Editing an antibody Fv against a Catenulispora cupin

The target was a cupin domain-containing protein from Catenulispora.

Target sequence: MHVFNRSTAQASTTGAVEVVRWEQFQGADQLPFGGMWYSVAPGSSSAKDQHPDVELSLVLGGVAEVEAADGTITAVAAGSGFLLASNESHIVHNSSPDTPVVVFSAYWMPDGDPQNTETRER

Starting Fv, numbered sequentially along each chain: VH: QVQLVQSGAEVKKPGASVKVSCKGSGYTFTSYAIHWVRQAPGQRLEWIGEIYPGAGYIRYNQKFKGRVTLTVDISASTAYMELSSLRSEDTAVYYCARTKYGKYYFDIWGQGTLVTVSS VL: DVVMTQSPLSLPVTPGEPASISCRSSQSVVLRYGSDYINWYLQKPGQSPQLLIYGTFIRYSGVPDRFSGSGSGTDFTLKISRVEAEDVGVYYCMQVGPDLNTFGQGTKVEIK

Modelled complex:
């Protein structure tokens, strides 16, 4: 059994966002998905992100205010989650004055229809 | 054993095209993306693009978009990179490398394929 | 476009001594909400590149613990605590980005 601990792990920090990537933990290289914890400091926002992976996120603390590409913001409280489709642009805001947003995310490439010489149409 | 084996060296004239193959073995081919990277003599490594065989997604370095085509043959566990309208500055060793889904690092590289473009 | 600048470009070392390689990006690139994601590769003479460090600081399986990575924002470092003869070759940093992956020029490490 491998226990992952966010508080003692090495983090990458950009401004008010802290990311603990699960790639650093023993046994995580066997997972069929990428995993991370991240936190957004009070009164702060993540950078805009967009990627081909599907991303499942579970809010562990605070309220994640998730902005879509059209500017729509959806509040997701602790105990709830959100699913980002492939290439869905997003920003995570934290408008709380004193409570960090803490999120776990799992991400993976969706299965496709494999083609010998064909790219997927748009 | 896990490996990526590339096709042999090529010599081309300016304006021609080249197609380099990269055969994966010892692993589930559709669980990994294939990236292409080149190294001109005395120059840095340069990322060309990536293809996700299982997901069917392709991404190109904008510098090469319009001249490069990435394809796969899943039944042969083989990825291909075709570069057209060759110039002398395209002379380089071309590598394929793999990345497991959900990861962002190249853990296994092919042996490289020298492409020489001479007039 | 992102430019990755390594220093030094040539690093002669004495076995048993520490070595440090710097990698600087022209702009910070954020991947999955966090800071830059930097990989370090070693290309030994006559070989393909091999992975040493990924995610800025994570050692790849089987890489000796004398190798360590650090940094944030635009400044990144690979350290070798005690250089061994097998460590010779060219070291490349690579910044992972959402649209582009960018390599540094390489640092040639050789025994003096």
């Amino acid at each position: 059994m491998h226990v992952f601990n966010r508080s003692t792990a090495q983090a990458s920090t950009t401004g008010a966002v802290e990311v603990v990537r699960w790639e650093q933990f023993q046994g995580a290289d066997q997972l069929p998905f990428g995993g991370m914890w991240y936190s957004v400091a009070p009164g702060s926002s993540s950078a805009k992100d967009q990627h081909p992976d599907v991303e499942l996120s579970l809010v562990l603390g605070g309220v994640a205010e998730v902005e879509a590409a059209d500017g729509t913001i959806t509040a997701v409280a602790a105990g709830s989650g959100f699913l980002l489709a492939s290439n869905e642009s997003h920003i995570v805001h934290n408008s709380s004055p004193d409570t960090p947003v803490v999120v776990f995310s799992a991400y993976w490439m969706p299965d496709g229809d494999p083609q010998n010489t064909e790219t997927r149409e748009r | 054993q896990v490996q990526l084996v590339q096709s042999g060296a090529e010599v081309k004239k300016p304006g021609a095209s080249v197609k380099v193959s990269c055969k994966g073995s010892g692993y589930t081919f559709t669980s990994y993306a294939i990236h292409w990277v080149r190294q001109a003599p005395g120059q840095r490594l340069e990322w060309i693009g990536e293809i996700y065989p299982g997901a069917g997604y392709i991404r190109y370095n904008q510098k090469f978009k319009g001249r490069v085509t990435l394809t796969v043959d899943i039944s042969a566990s083989t990825a291909y990179m075709e570069l057209s309208s060759l110039r002398s500055e395209d002379t380089a060793v071309y590598y394929c490398a793999r990345t497991k889904y959900g990861k962002y690092y190249f853990d296994i590289w092919g042996q490289g394929t020298l492409v020489t473009v001479s007039s | 476009d992102v430019v990755m600048t390594q220093s030094p470009l040539s690093l002669p070392v004495t076995p048993g001594e520490p070595a440090s390689i710097s990698c600087r990006s022209s702009q910070s690139v954020v991947l999955r909400y966090g800071s830059d994601y930097i990989n370090w590769y070693l290309q030994k003479p006559g070989q393909s590149p091999q992975l040493l460090i990924y995610g800025t600081f994570i050692r790849y399986s089987g890489v000796p613990d004398r190798f360590s990575g650090s940094g944030s924002g635009t400044d990144f470092t690979l350290k070798i605590s005690r250089v061994e003869a097998e460590d010779v070759g060219v070291y490349y940093c690579m910044q992972v980005g959402p649209d582009l992956n960018t390599f540094g020029q390489g640092t040639k490490v050789e025994i003096k």

All structures and binding effects here were predicted by a model, so experiments might show something different.

The first candidate, VH A55V with VL R32K/Y33N/F57Y, sent computed binding far below the starting design, which remained the reference. Originally, VL R32 in CDR-L1 formed salt bridges with target D53 and E55 and hydrogen bonded to H51. Its neighbour VL Y33 lay against target M36, Y38, S46 and D49 and hydrogen bonded to H90, while VH A55 met target M109 and VL F57 met target Q10 and Q24. The edited Fv could not be placed reliably, so no new contacts explained the drop.

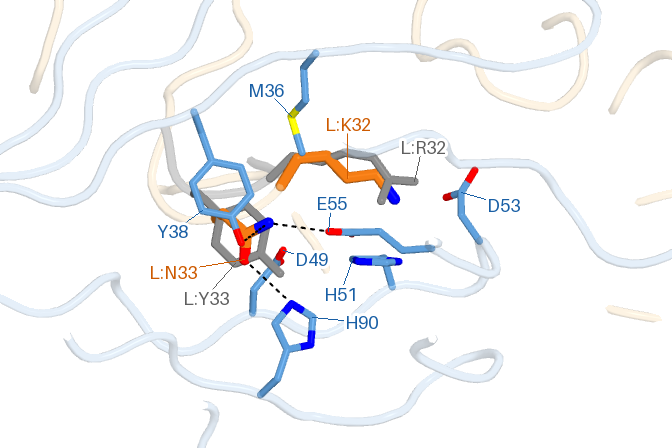
VL R32K/Y33N near target Y38, H51, D53 and E55, with old side chains gray, new ones orange and target residues blue. The close-ups each come from a single predicted structure, whose polar contacts are dashed; the text follows the consensus of the predictions, so the two can differ.

VH Y101I/G102L, in CDR-H3, underperformed the reference in silico. The isoleucine still touched target M109, and the leucine reached target Y107 and W108, where glycine had offered little. However, the Fv shifted and VL R32 lost its hold on target H51. Adding bulk at a glycine may have displaced useful contacts elsewhere.

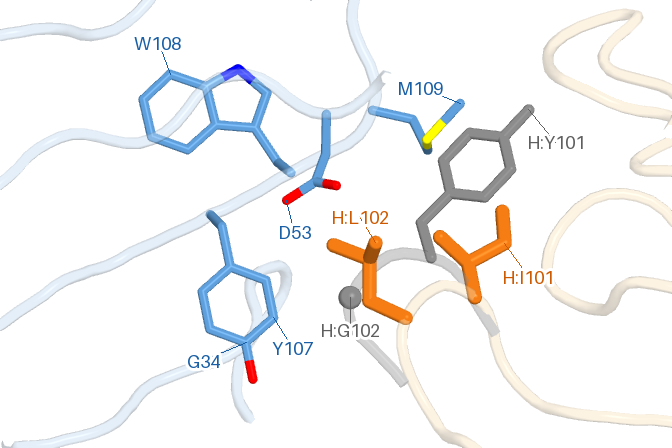
VH Y101I/G102L beside target Y107, W108 and M109.

With VH Y57R and VL Y33N, computed binding went down sharply. The VH tyrosine had rested on target M109, and the VL tyrosine on the patch around target Y38. Again no dependable complex emerged. VL Y33N was common to both such cases, which made a small polar residue there suspect, although it was never tested alone.

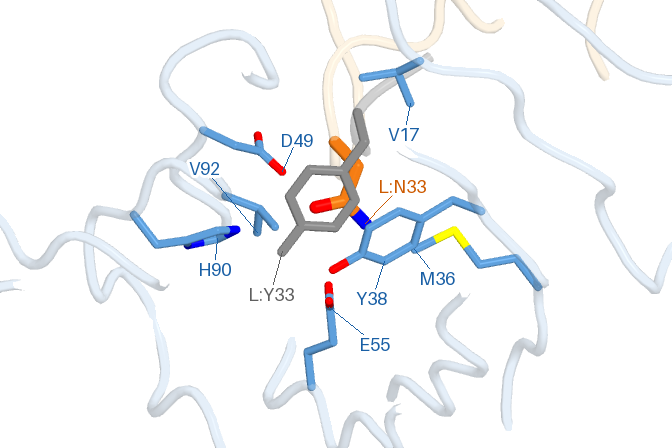
VL Y33N among target M36, Y38, D49 and H90.

VL R32F/Y33R lowered computed binding. Phenylalanine kept contact with target M36, H51, D53 and Y107 but could not supply arginine's salt bridges or hydrogen bond. The new VL R33 paired with target D49 and E55 and hydrogen bonded to Y38 and H90. Moving the positive charge along by one residue apparently did not replace the original arrangement.

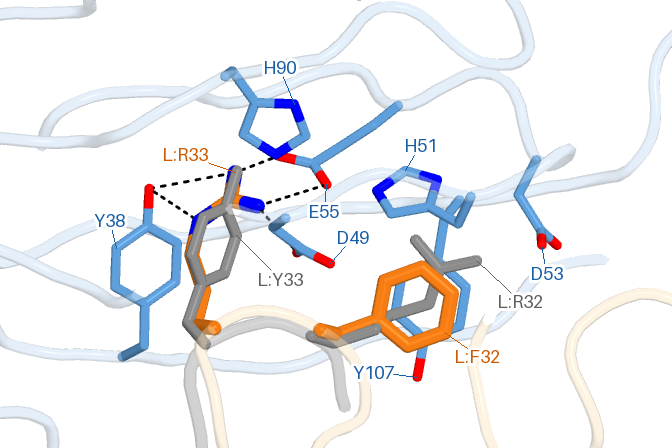
VL R32F/Y33R with target D49, H51, D53 and E55.

VH Y101Q with VL Y33M outperformed the reference in silico, and both edits were carried forward. Glutamine kept the contact with target M109, added a hydrogen bond to its backbone and reached W108. Methionine stayed against target Y38, S46 and D49 while giving up M36 and H90. An amide suits exposed backbone and a flexible nonpolar chain suits an aromatic neighbour, but either edit could have driven the gain.

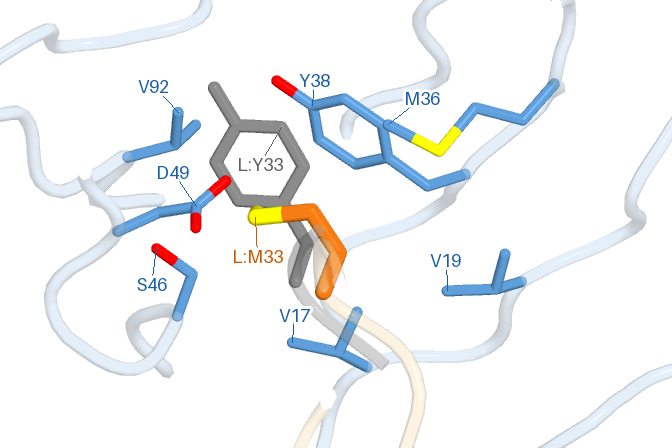
VL Y33M near target M36, Y38, S46 and D49.

Computed binding fell steeply for VH G54S/Y57F/Y105E with VL R32T. Threonine hydrogen bonded to target R21, but the salt bridges to D53 and E55 were gone. VH S54 lost the backbone hydrogen bond that glycine had made with target G112. VH F57 still met target P52 and M109, and VH 105 went from marginal contact to nothing consistent. The missing polar interactions were a plausible cause.

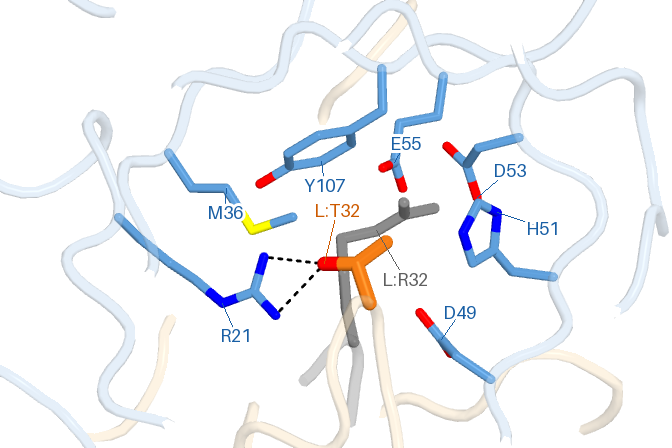
VL R32T with target R21, H51, D53 and E55.

The candidate carrying VH Y52N and VL V30W underperformed in silico. In CDR-H2, asparagine only grazed target M109, which the tyrosine ring had leaned against. Tryptophan reached target A47, whereas valine had merely brushed T14, but VL S35 lost its backbone hydrogen bond to target T14. The new contact seemingly did not cover these losses.

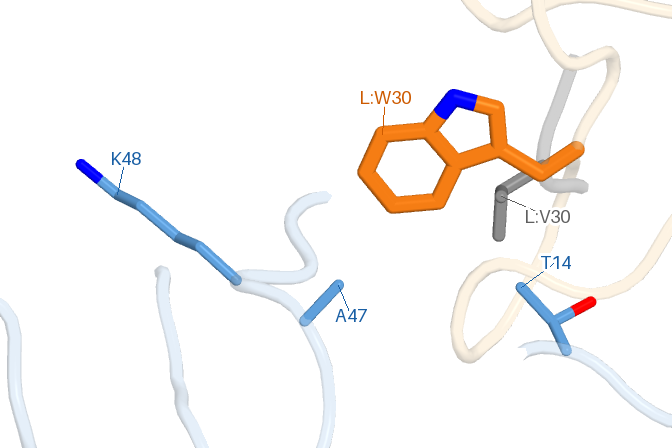
VL V30W beside target T14, A47 and K48.

Pairing VH Y57R with VL R32T brought computed binding down. VH 57 traded target P52, M109 and R122 for P110 and a hydrogen bond to the G112 backbone, and the Fv shifted. Threonine again bonded to target R21 and gave up the salt bridges to D53 and E55, suggesting that a short neutral side chain served this acidic site poorly.

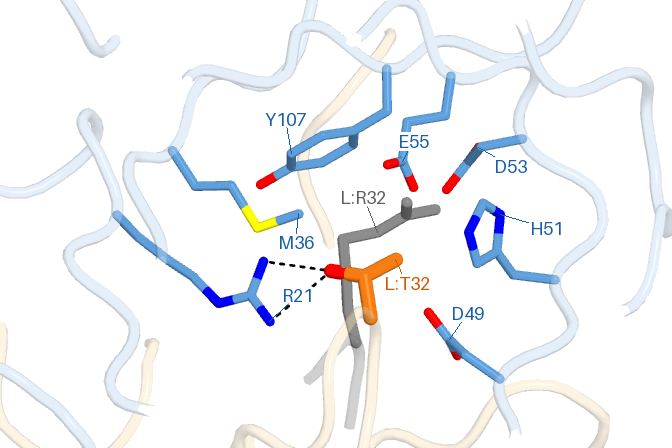
VL R32T among target R21, M36, D53 and E55.

For VH I58T/K103R, computed binding went up, and this candidate became the reference. VH K103 had touched target E23 and hydrogen bonded to the F33 backbone. Arginine instead bonded to the backbone of target A28, L31 and F33, as its broad guanidinium group can engage several carbonyls together. VH T58 stayed against target T119 but lost a backbone hydrogen bond with R120. The contacts pointed toward the arginine, though no candidate separated the edits.

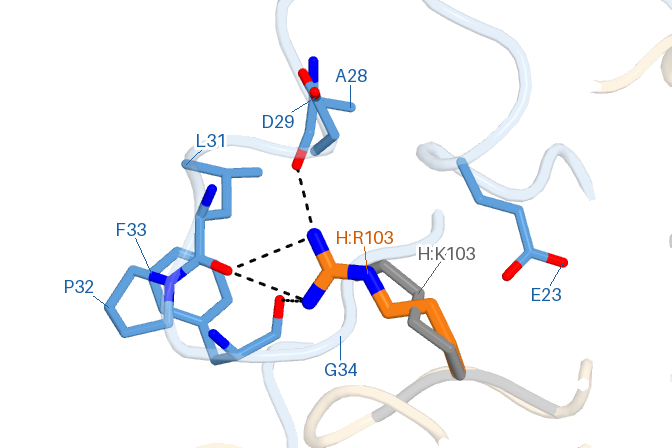
VH K103R near target E23, A28, L31 and F33.

VH G56S/K100R with VL R32F/S35V underperformed that reference in silico. VH 56 lost its backbone hydrogen bond to target T119, and VH R100 held the backbone of target D29 but released L31. VL F32 again kept surface contact without charge pairing. VL V35 exchanged serine's hydrogen bonds to target T14 for contact across S12, T14 and V19 and a backbone bond to R21. Extra packing appeared not to repay the polar losses.

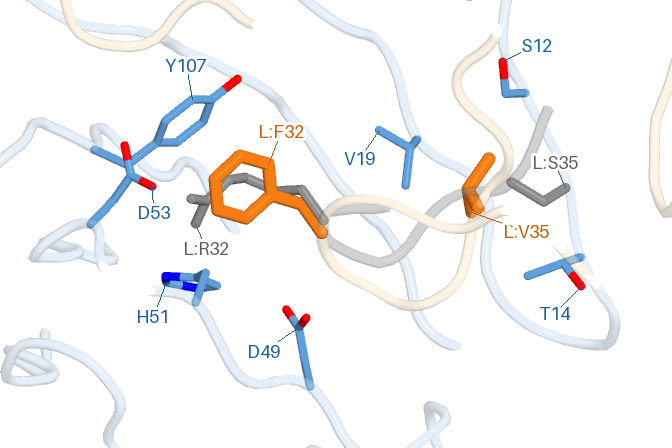
VL R32F/S35V with target T14, V19, H51 and D53.

Combining VH A55E/G56I/Y57F with VL R32A reduced computed binding. Alanine offered only a backbone hydrogen bond to target R21 in place of arginine's network. VH E55 left target M109 and bonded through its backbone to G112, but sat near D111, where like charges probably repelled. VH I56 lost target T119, while VH F57 preserved the ring's contacts with target P52 and M109.

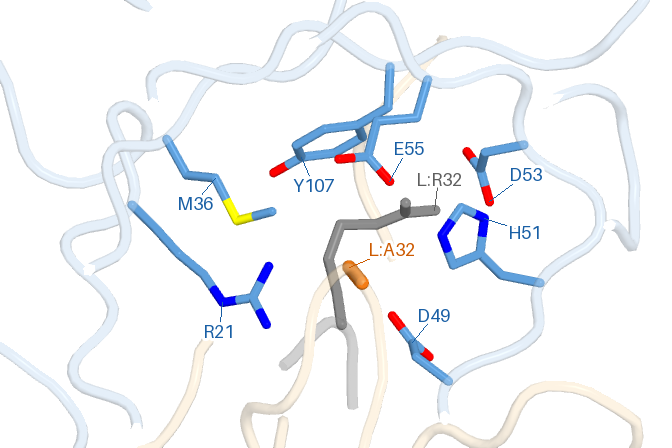
VL R32A beside target R21, H51, D53 and E55.

VH A33F/T58K with VL V30L/I58T raised computed binding, and all four edits entered the reference. In CDR-H1, VH F33 reached target M109, where alanine had made no lasting contact, although VH A55 let go of that methionine. VL L30 settled against target T14, which valine had only skimmed. VH K58 left target T119 and hardly met T117, and VL T58 kept target Q24 but lost E23. The longer nonpolar side chains may have filled gaps, but their contributions were not isolated.

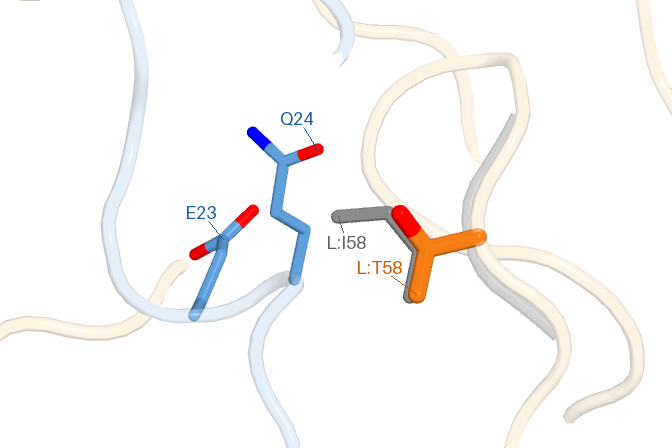
VL I58T next to target E23 and Q24.

Computed binding went down with VH R103F/Y105R and VL R32P/Y54H. VH F103 touched target E23 but could not donate arginine's hydrogen bonds to the target backbone. Proline retained contact with target H51 and made a backbone bond to R21, without any salt bridge. VL H54 still hydrogen bonded to target E23, and VH 105 remained peripheral, so the removed arginines seemed the likelier cause.

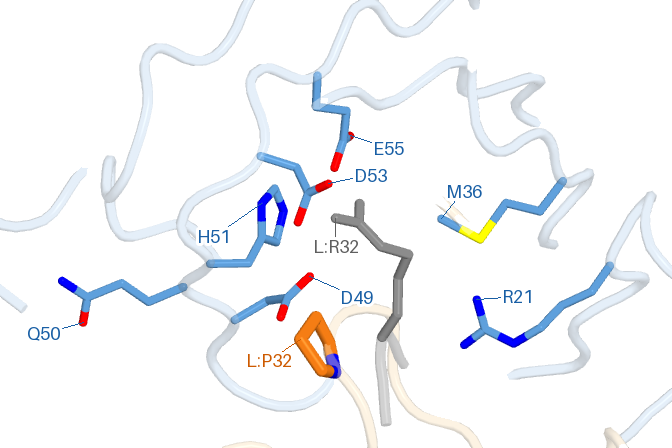
VL R32P among target R21, H51, D53 and E55.

VL S35Q/G55K underperformed by a wide margin in silico. The backbone of VL S35 had hydrogen bonded to target T14, and VL G55 had sat just within reach of target E23. Larger side chains might have crowded the interface, but no reliable placement was available to confirm that.

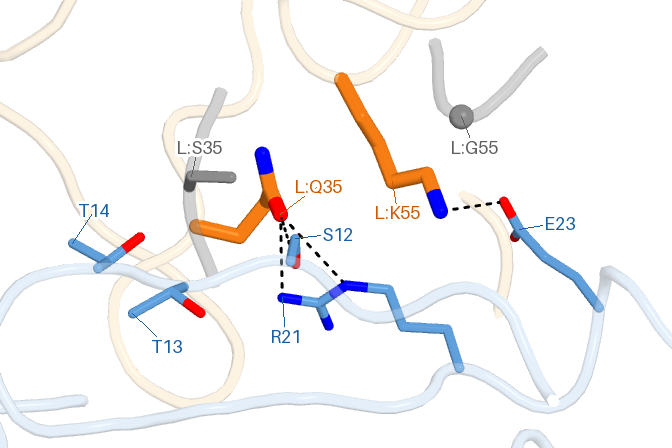
VL S35Q/G55K near target T14, R21 and E23.

VH Y52F/Q101L with VL M33V/T58L drove computed binding far down. VH L101 still touched target W108 and M109 but lacked glutamine's hydrogen bond, and VH F52 stayed on target M109. VL V33 added target M36, A47 and D49 to its Y38 contact, and VL L58 added target Q10. Elsewhere, VH R103 lost its bonds to target L31 and F33, and VL S35 its bond to target T14. These polar losses plausibly outweighed the new contacts.

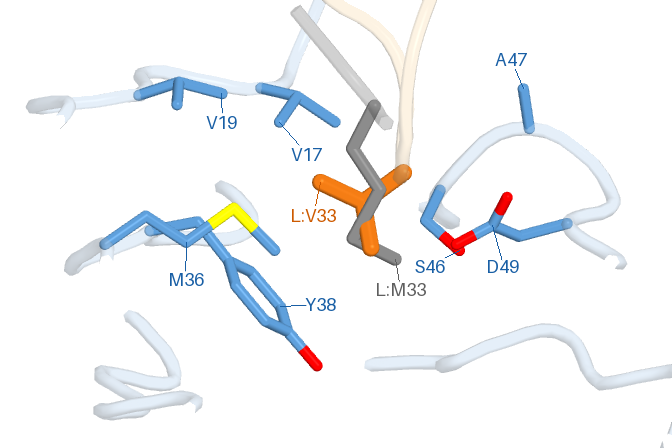
VL M33V with target M36, Y38, A47 and D49.

The best design overall carried VH A33F/I58K/Y101Q/K103R and VL V30L/Y33M/I58T, and it far outperformed the start in silico, with a confidently predicted interface.

Final sequence: VH: QVQLVQSGAEVKKPGASVKVSCKGSGYTFTSYFIHWVRQAPGQRLEWIGEIYPGAGYKRYNQKFKGRVTLTVDISASTAYMELSSLRSEDTAVYYCARTKQGRYYFDIWGQGTLVTVSS VL: DVVMTQSPLSLPVTPGEPASISCRSSQSVLLRMGSDYINWYLQKPGQSPQLLIYGTFTRYSGVPDRFSGSGSGTDFTLKISRVEAEDVGVYYCMQVGPDLNTFGQGTKVEIK

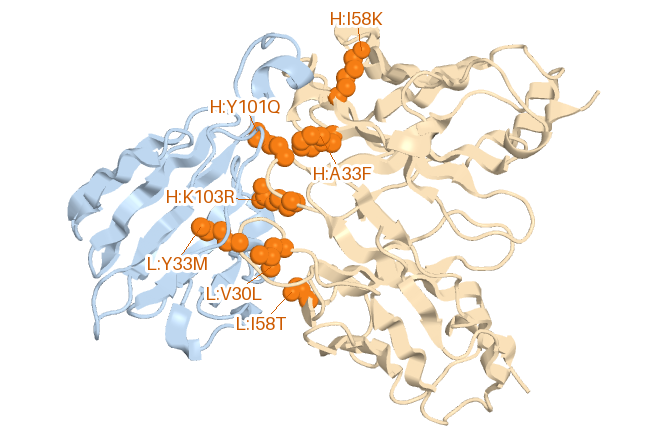
The final complex, with the target pale blue, the binder pale orange and side chains that differ from the start as orange spheres.

The predictions favored a binder with well-placed polar anchors. These were arginine at VL 32 facing target H51, D53 and E55, lysine at VH 100 and arginine at VH 103 along the target backbone from A28 to F33, and glutamine at VH 101 on the backbone of target M109. Around them, the favored design had aromatic rings at VH 33, 52 and 57 against target M109, methionine at VL 33 against target Y38, leucine at VL 30 against target T14, and tyrosines at VL 37 and 54 bonding to target E23.

The predictions disfavored every candidate that replaced VL R32, along with those putting asparagine at VL 33, an acid near target D111, or more bulk at VH G54, G56 and G102 or VL S35 and G55. Since edits always came in groups, these remained inferences, but added packing repeatedly failed to rescue computed binding when the polar anchors were disturbed.